The starting design was an antibody Fv directed at ThiS, a bacterial sulfur carrier protein.

Target: MTTVPITLNGDPAEVDPGITLAALLERLGIEPRRVVVEHNRRVLRAGDYEGAVLDAGDEVEIVQLVGGG

Starting design: VH: EVQLVQSGAEVKKPGASVKVSCKASGYSIKFYKMYWVRQAPGQGLEWIGEINLLLGTINFNEKFKSRATLTVDTSTSTAYLELSSLRSEDTAVYYCARSDRGGYWGQGTLVTVSS VL: DIQMTQSPSSLSASVGDRVTITCKASQNVNTWLAWFQQKPGKAPKGLIRSASTLQSGVPSRFSGSGSGTDFTLTISSLQPEDFATYYCQQYYSSPLTFGQGTKVEIK

Residues are numbered sequentially along each chain, not by an antibody scheme. In heavy-chain CDR-H1, Lys30 lay against the target's Asp11, Phe31 against its Leu8, Asp11 and Ala13, and Tyr32 against its Leu28. In CDR-H2, Leu54 met the target's Leu8 and Asn9, and Leu55 its Ile62. Light-chain Trp32 and Tyr92 engaged the target around Glu31 and Arg34, while light-chain Arg49 formed a salt bridge with target Glu26.

All structures and outcomes here were computed, and none was measured in an assay.

## Trial 1: heavy-chain Arg101Tyr

Heavy-chain Arg101, in CDR-H3, only grazed the target's Gly29. With tyrosine there, the design was predicted to bind more tightly and became the current lead. The ring settled against Gly29, and light-chain Tyr92 and Ser93 gained hydrogen bonds to the target's Arg33 and Glu31. A flat, neutral ring probably suited the exposed backbone at glycine, and the swap removed a positive charge near target Arg27.

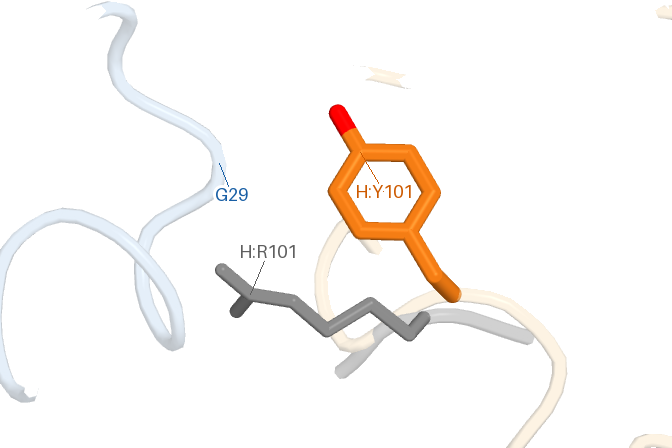
Heavy-chain Arg101Tyr beside target Gly29, with the old binder overlaid on the new pose, the old side chain gray, the new one orange and target residues blue. Throughout, dashed lines are the polar contacts of just the one model drawn; the text counts only contacts that most of the models share.

## Trial 2: light-chain Tyr91His + Ser93Thr

In CDR-L3, Tyr91 hydrogen-bonded to the target's Glu26, and Ser93 made a backbone hydrogen bond with its Glu31. The pair left predicted binding about the same and was not kept. His91 only brushed target Glu31, while Thr93 found a hydrogen bond to target Arg34. Lost and gained polar contacts may have roughly balanced.

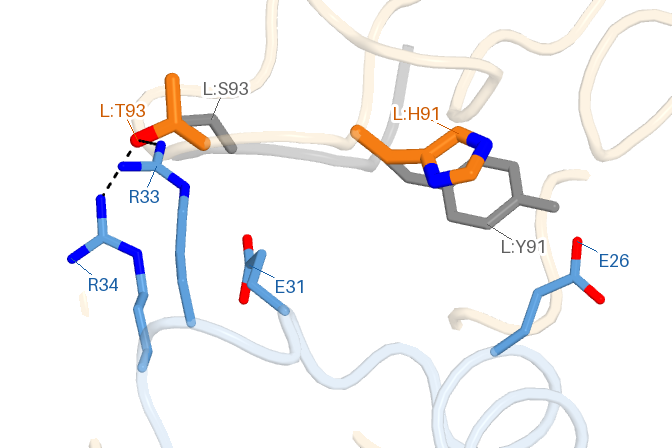
Light-chain Tyr91His + Ser93Thr with target Glu26, Glu31, Arg33 and Arg34.

## Trial 3: heavy-chain Ser28Asn

Heavy-chain Ser28, in CDR-H1, had no consistent contact with the target. Asparagine made no real difference to the prediction, and the current lead stood. It just reached target Asp11, apparently too lightly to matter at this edge of the interface.

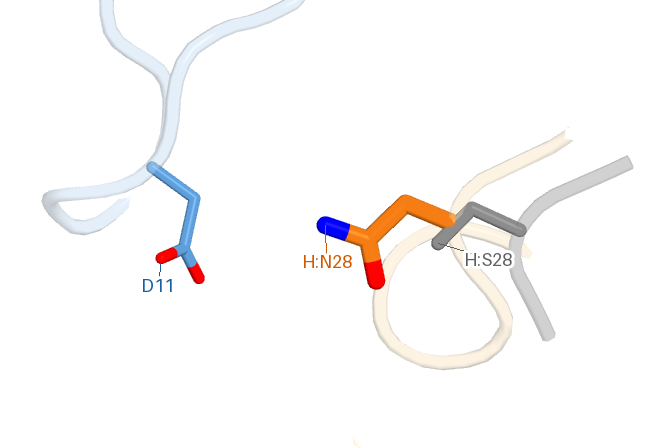
Heavy-chain Ser28Asn near target Asp11.

## Trial 4: heavy-chain Leu55Glu + light-chain Ser94Gly

Heavy-chain Leu55 rested on the target's Ile30 and Ile62, while light-chain Ser94 skimmed its Glu31 and Arg34. The variant was predicted to bind far more weakly and was dropped. It could not be placed reliably on the target. A carboxylate between two isoleucines would be costly to bury, although glycine may also have loosened CDR-L3.

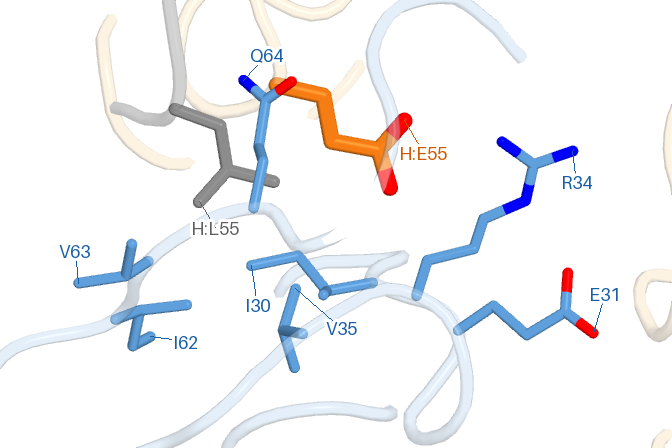
Heavy-chain Leu55Glu with target residues including Ile30, Val35 and Ile62.

## Trial 5: heavy-chain Ser99Glu

Heavy-chain Ser99, in CDR-H3, hydrogen-bonded to the backbone of target Leu28. Glutamate came out level in the prediction and was not adopted. It touched the target's Leu28 and Gly29 only lightly, and heavy-chain Lys33 lost its contact with Gly29. The serine's hydrogen bond therefore seemed dispensable.

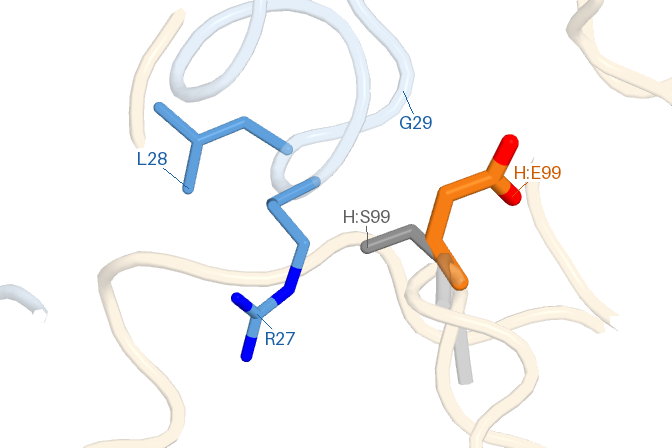
Heavy-chain Ser99Glu with target Arg27, Leu28 and Gly29.

## Trial 6: heavy-chain Tyr101Phe

This swap removed the hydroxyl from the ring lying against target Gly29. Predicted binding was essentially unchanged, and tyrosine stayed. Phe101 made glancing contact with the target's Glu26 and Arg27 instead, suggesting that neither the hydroxyl nor the exact seat on Gly29 was essential.

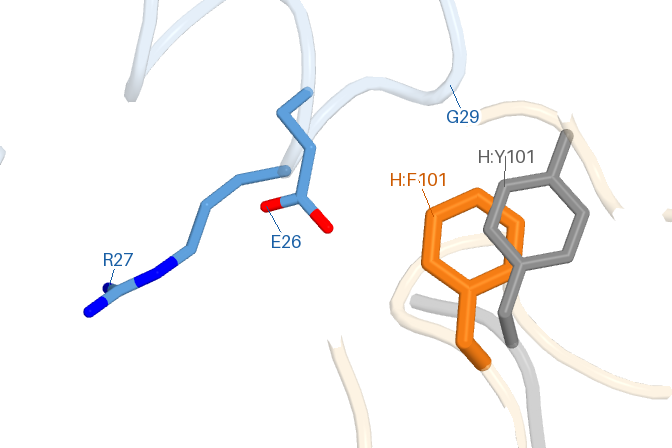
Heavy-chain Tyr101Phe with target Glu26, Arg27 and Gly29.

## Trial 7: heavy-chain Asn52Ile + light-chain Tyr92Leu

Heavy-chain Asn52, in CDR-H2, lay at the fringe of target Ile30. Light-chain Tyr92 leaned on target Arg33 and hydrogen-bonded to it. Together the swaps were predicted to boost binding, and both entered the current lead.

Ile52 still only grazed target Ile30, Leu92 brushed the target's Glu31 and Pro32, and heavy-chain Tyr101 eased away from Gly29. These contacts do not explain the gain. A nonpolar neighbor may have suited Ile30, but neither swap was tested alone.

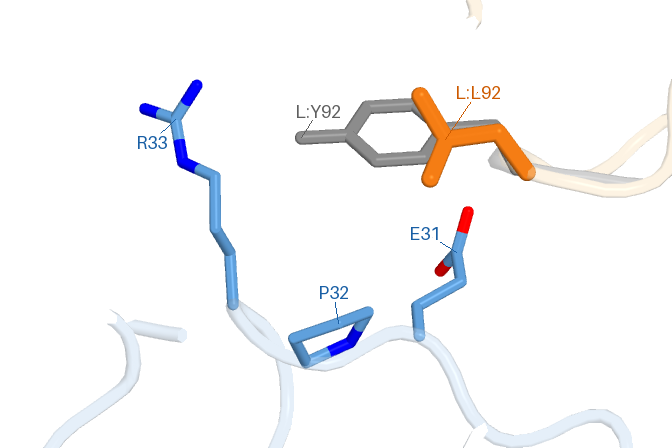
Light-chain Tyr92Leu with target Glu31, Pro32 and Arg33.

## Trial 8: heavy-chain Leu54Lys + Tyr101Gln

Leu54 nestled against the target's Leu8 and Asn9, with a backbone hydrogen bond to Asn9. Tyr101 by now lightly touched the target's Glu26 and Gly29. The pair came out far behind in the prediction and was discarded. No dependable binding mode emerged. A charge beside target Leu8 and the loss of the aromatic ring could each have contributed.

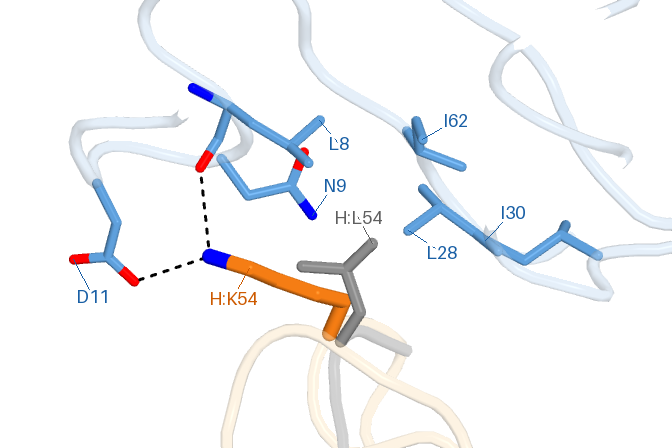
Heavy-chain Leu54Lys with target residues including Leu8, Asn9, Leu28 and Ile62.

## Trial 9: heavy-chain Ser99Ala + Gly103Lys + light-chain Ser52Thr

Heavy-chain Ser99 hydrogen-bonded to the backbone of the target's Arg27 and Leu28. Neither heavy-chain Gly103 nor light-chain Ser52, in CDR-L2, had a lasting target contact. The combination was predicted to bind better, and all three swaps were carried forward.

Ala99 only skimmed the target from Arg27 to Gly29, and Lys103 and Thr52 stayed clear. Elsewhere, heavy-chain Lys33 and Asp100 gained backbone-to-backbone hydrogen bonds with target Leu28 and Arg27, respectively. Heavy-chain Leu55 reached target Val63, and light-chain Arg49 no longer sat near the similarly charged Arg27. The loops may have seated more closely on the end of the target's helix, though no single swap could be credited.

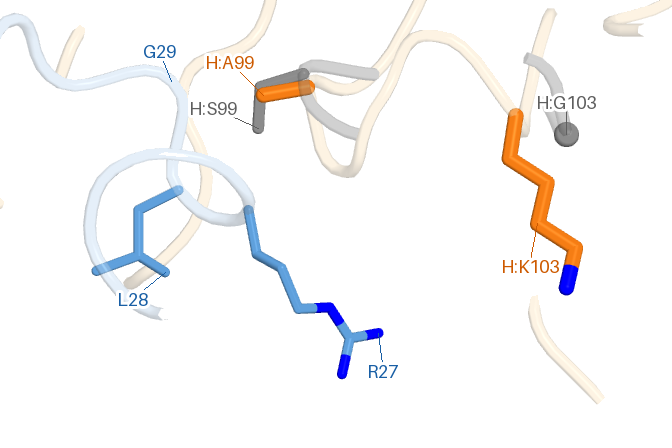
Heavy-chain Ser99Ala + Gly103Lys with target Arg27, Leu28 and Gly29.

## Trial 10: light-chain Leu92Val

Light-chain Leu92 had only marginal contact with the target's Glu31 and Pro32. Valine was predicted to diminish binding sharply, so leucine remained. Val92 kept a faint contact with Glu31 alone, a small change for so large an effect. Its shorter side chain, branched next to the backbone, may have filled the space poorly or altered the shape of CDR-L3.

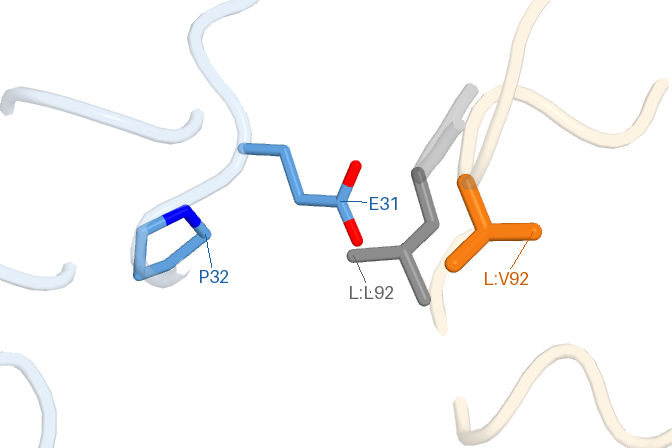
Light-chain Leu92Val with target Glu31 and Pro32.

## Trial 11: heavy-chain Tyr101Lys + light-chain Tyr91Leu

Heavy-chain Tyr101 now lay along the target's Glu26 and Arg27, while light-chain Tyr91 both pressed against Glu26 and hydrogen-bonded to it. This variant was far inferior by the score and was set aside. Lys101 hardly reached target Glu26, Leu91 only brushed target Glu31, and heavy-chain Asp100 lost its backbone bond to Arg27. Removing both rings probably weakened the hold on the helix, with lysine's charge near Arg27 a possible further cost.

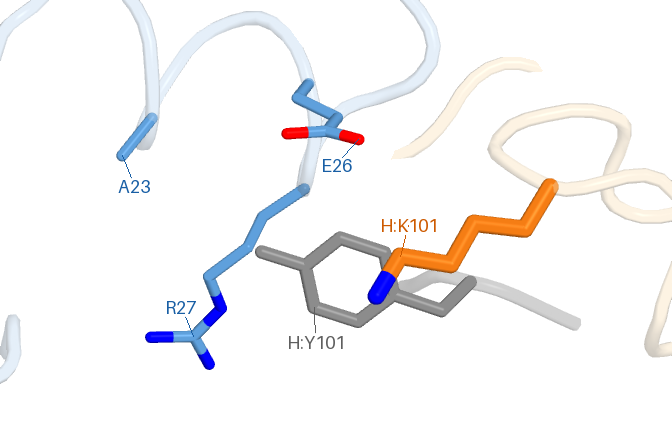
Heavy-chain Tyr101Lys with target Ala23, Glu26 and Arg27.

## Trial 12: heavy-chain Leu54Gln

Heavy-chain Leu54 still sat against the target's Leu8 and Asn9, with its backbone bond to Asn9. With glutamine, the design was predicted to bind much worse, and the current lead was retained. The complex had no trustworthy modelled arrangement. Glutamine is similar in size but polar, so this lone swap pointed to a need for hydrophobic contact, consistent with trial 8.

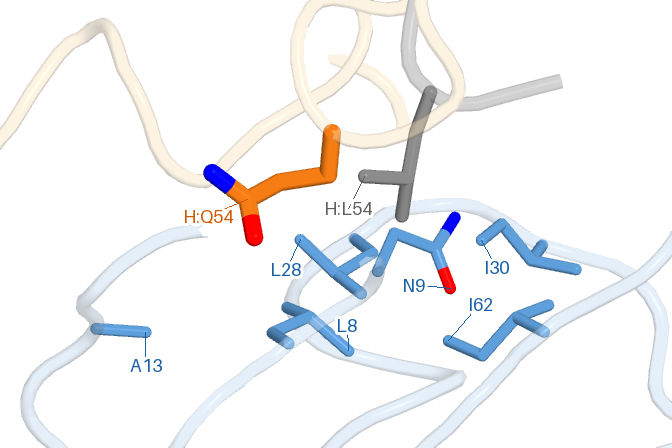
Heavy-chain Leu54Gln with target residues including Leu8, Asn9, Ile30 and Ile62.

## Trial 13: heavy-chain Tyr32Val + light-chain Tyr91Arg

Heavy-chain Tyr32 covered the target's Arg27 and Leu28, and light-chain Tyr91 held its Glu26. The two swaps fell far behind in the prediction and were not kept. Val32 retained only Leu28, while Arg91 made a backbone hydrogen bond with target Arg34. Light-chain Arg49 gained a salt bridge with target Glu26, but heavy-chain Phe31 lost target Pro12, and heavy-chain Leu55 lost target Val35 and Val63. The binder appeared to have shifted, with new polar contacts failing to repay the lost packing.

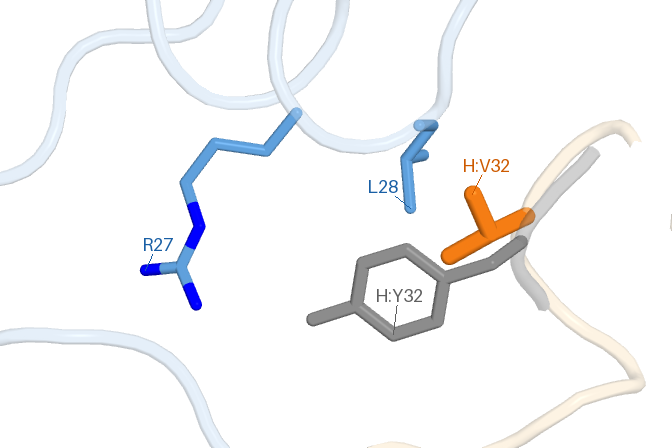
Heavy-chain Tyr32Val with target Arg27 and Leu28.

## Trial 14: light-chain Ser93Pro

Light-chain Ser93 made only a passing contact with target Glu31. The proline variant came out ahead in the prediction and became the current lead. Pro93 fitted against Glu31, and its neighbor Leu92 closed onto the target's Gly29, Ile30 and Glu31, while light-chain Trp32 gave up Ile30. Proline restricts the backbone and may have held CDR-L3 in a shape that matched this target loop.

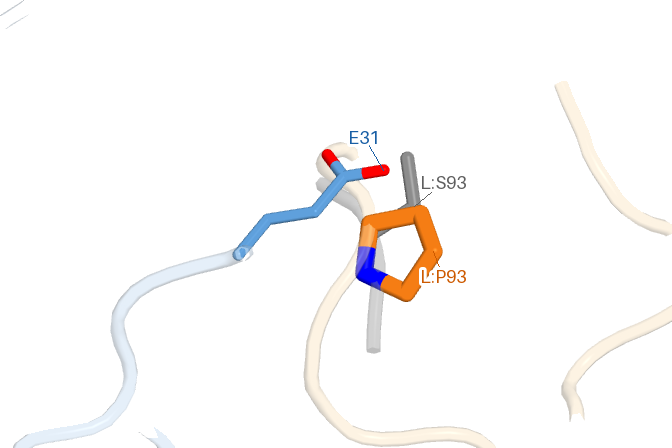
Light-chain Ser93Pro beside target Glu31.

## Trial 15: heavy-chain Leu54Pro + Leu55Tyr + Tyr101Trp

Leu54 met the target's Leu8 and Asn9, Leu55 its Ile30, Val35, Ile62 and Val63, and Tyr101 its Glu26 and Arg27. The triple swap was predicted to bind far more weakly and was rejected. Its position on the target was uncertain. Proline could have distorted CDR-H2 where it bonded to Asn9, and either larger side chain could have crowded its site, but these effects could not be separated.

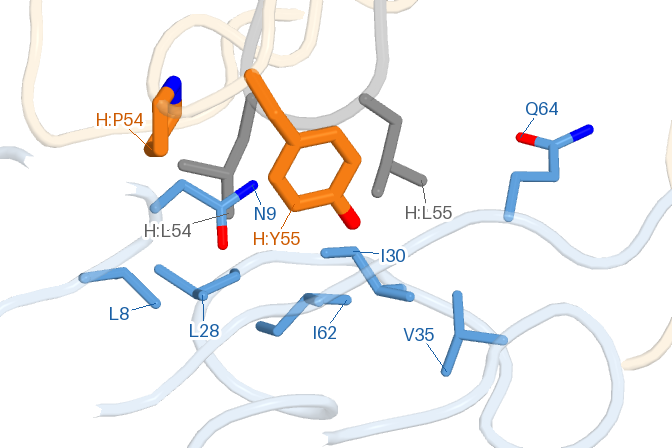
Heavy-chain Leu54Pro + Leu55Tyr, overlaid on the earlier design's pose, with target residues including Leu8, Asn9, Val35 and Ile62.

## Trial 16: heavy-chain Phe31Arg

Heavy-chain Phe31 spread across the target's Leu8, Asp11, Pro12 and Ala13. Arginine was predicted to diminish binding, so phenylalanine stayed. Arg31 lay against the target's Leu8, Ala13 and Leu28 and hydrogen-bonded to the backbone of Pro12, but heavy-chain Lys30 lost its salt bridge with target Asp11. The ring probably covered this strand surface better, and a second positive charge may have displaced the lysine.

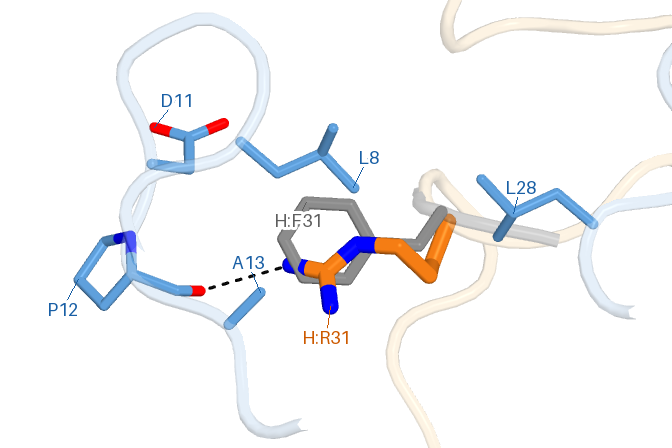
Heavy-chain Phe31Arg with target Leu8, Asp11, Pro12, Ala13 and Leu28.

## Trial 17: heavy-chain Tyr101Arg

This swap restored the starting residue where tyrosine lay along the target's Glu26 and Arg27. The design was predicted to bind far worse, and the current lead stood. Arg101 put its positive charge near target Arg27, and heavy-chain Asp100 lost its backbone bond to that residue. Light-chain Leu92 slipped off the target's Gly29 and Ile30, although light-chain Trp32 gained Ile30 and Glu31. Repulsion and the missing ring were the likely causes, in keeping with trial 1.

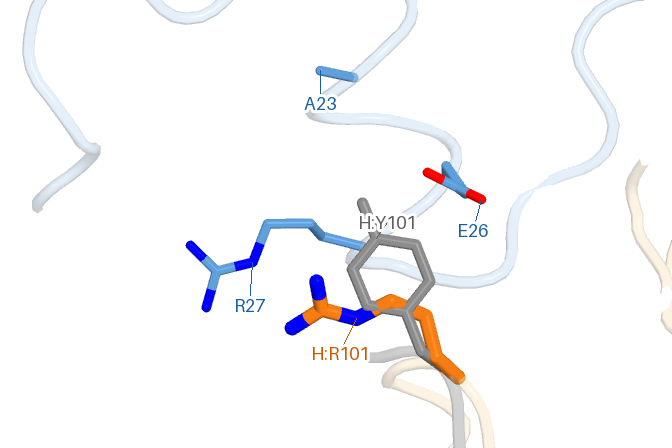
Heavy-chain Tyr101Arg with target Ala23, Glu26 and Arg27.

## The final design and what the target favors

The best design overall came from trial 14. It carried heavy-chain Asn52Ile + Ser99Ala + Arg101Tyr + Gly103Lys and light-chain Ser52Thr + Tyr92Leu + Ser93Pro. It was predicted to bind far better than the start, with a confidently modelled interface.

Final design: VH: EVQLVQSGAEVKKPGASVKVSCKASGYSIKFYKMYWVRQAPGQGLEWIGEIILLLGTINFNEKFKSRATLTVDTSTSTAYLELSSLRSEDTAVYYCARADYGKYWGQGTLVTVSS VL: DIQMTQSPSSLSASVGDRVTITCKASQNVNTWLAWFQQKPGKAPKGLIRSATTLQSGVPSRFSGSGSGTDFTLTISSLQPEDFATYYCQQYLPSPLTFGQGTKVEIK

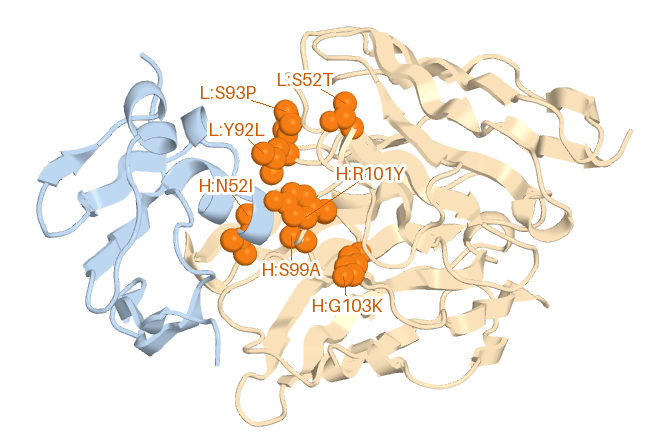
The whole final complex, with the target pale blue, the binder pale orange and side chains that differ from the start as orange spheres.

On the target's strands, the predictions favored hydrophobic side chains: heavy-chain Phe31 and Leu54 by Leu8, and heavy-chain Leu55 against Val35, Ile62 and Val63. The evidence was direct for positions 31 and 54, whereas Leu55 was only changed alongside other residues. Heavy-chain Lys30 added a salt bridge with target Asp11.

Along the target's helix, they favored a neutral aromatic ring at heavy-chain 101, with tyrosine and phenylalanine about equal. Heavy-chain Tyr32 and light-chain Tyr91 also covered the helix, though neither was tested alone and a pair including His91 was tolerated. Heavy-chain Lys33 and Asp100 anchored its end through backbone hydrogen bonds, with Asp100 also forming a salt bridge to target Arg27. Against the target loop from Gly29 to Glu31, light-chain Leu92 followed by Pro93 was preferred.

The predictions argued against polar or charged replacements for the CDR-H2 leucines, arginine at heavy-chain 31, a positive charge at heavy-chain 101 and valine at light-chain 92. Overall, they favored close nonpolar packing and backbone pairing over extra side-chain hydrogen bonds.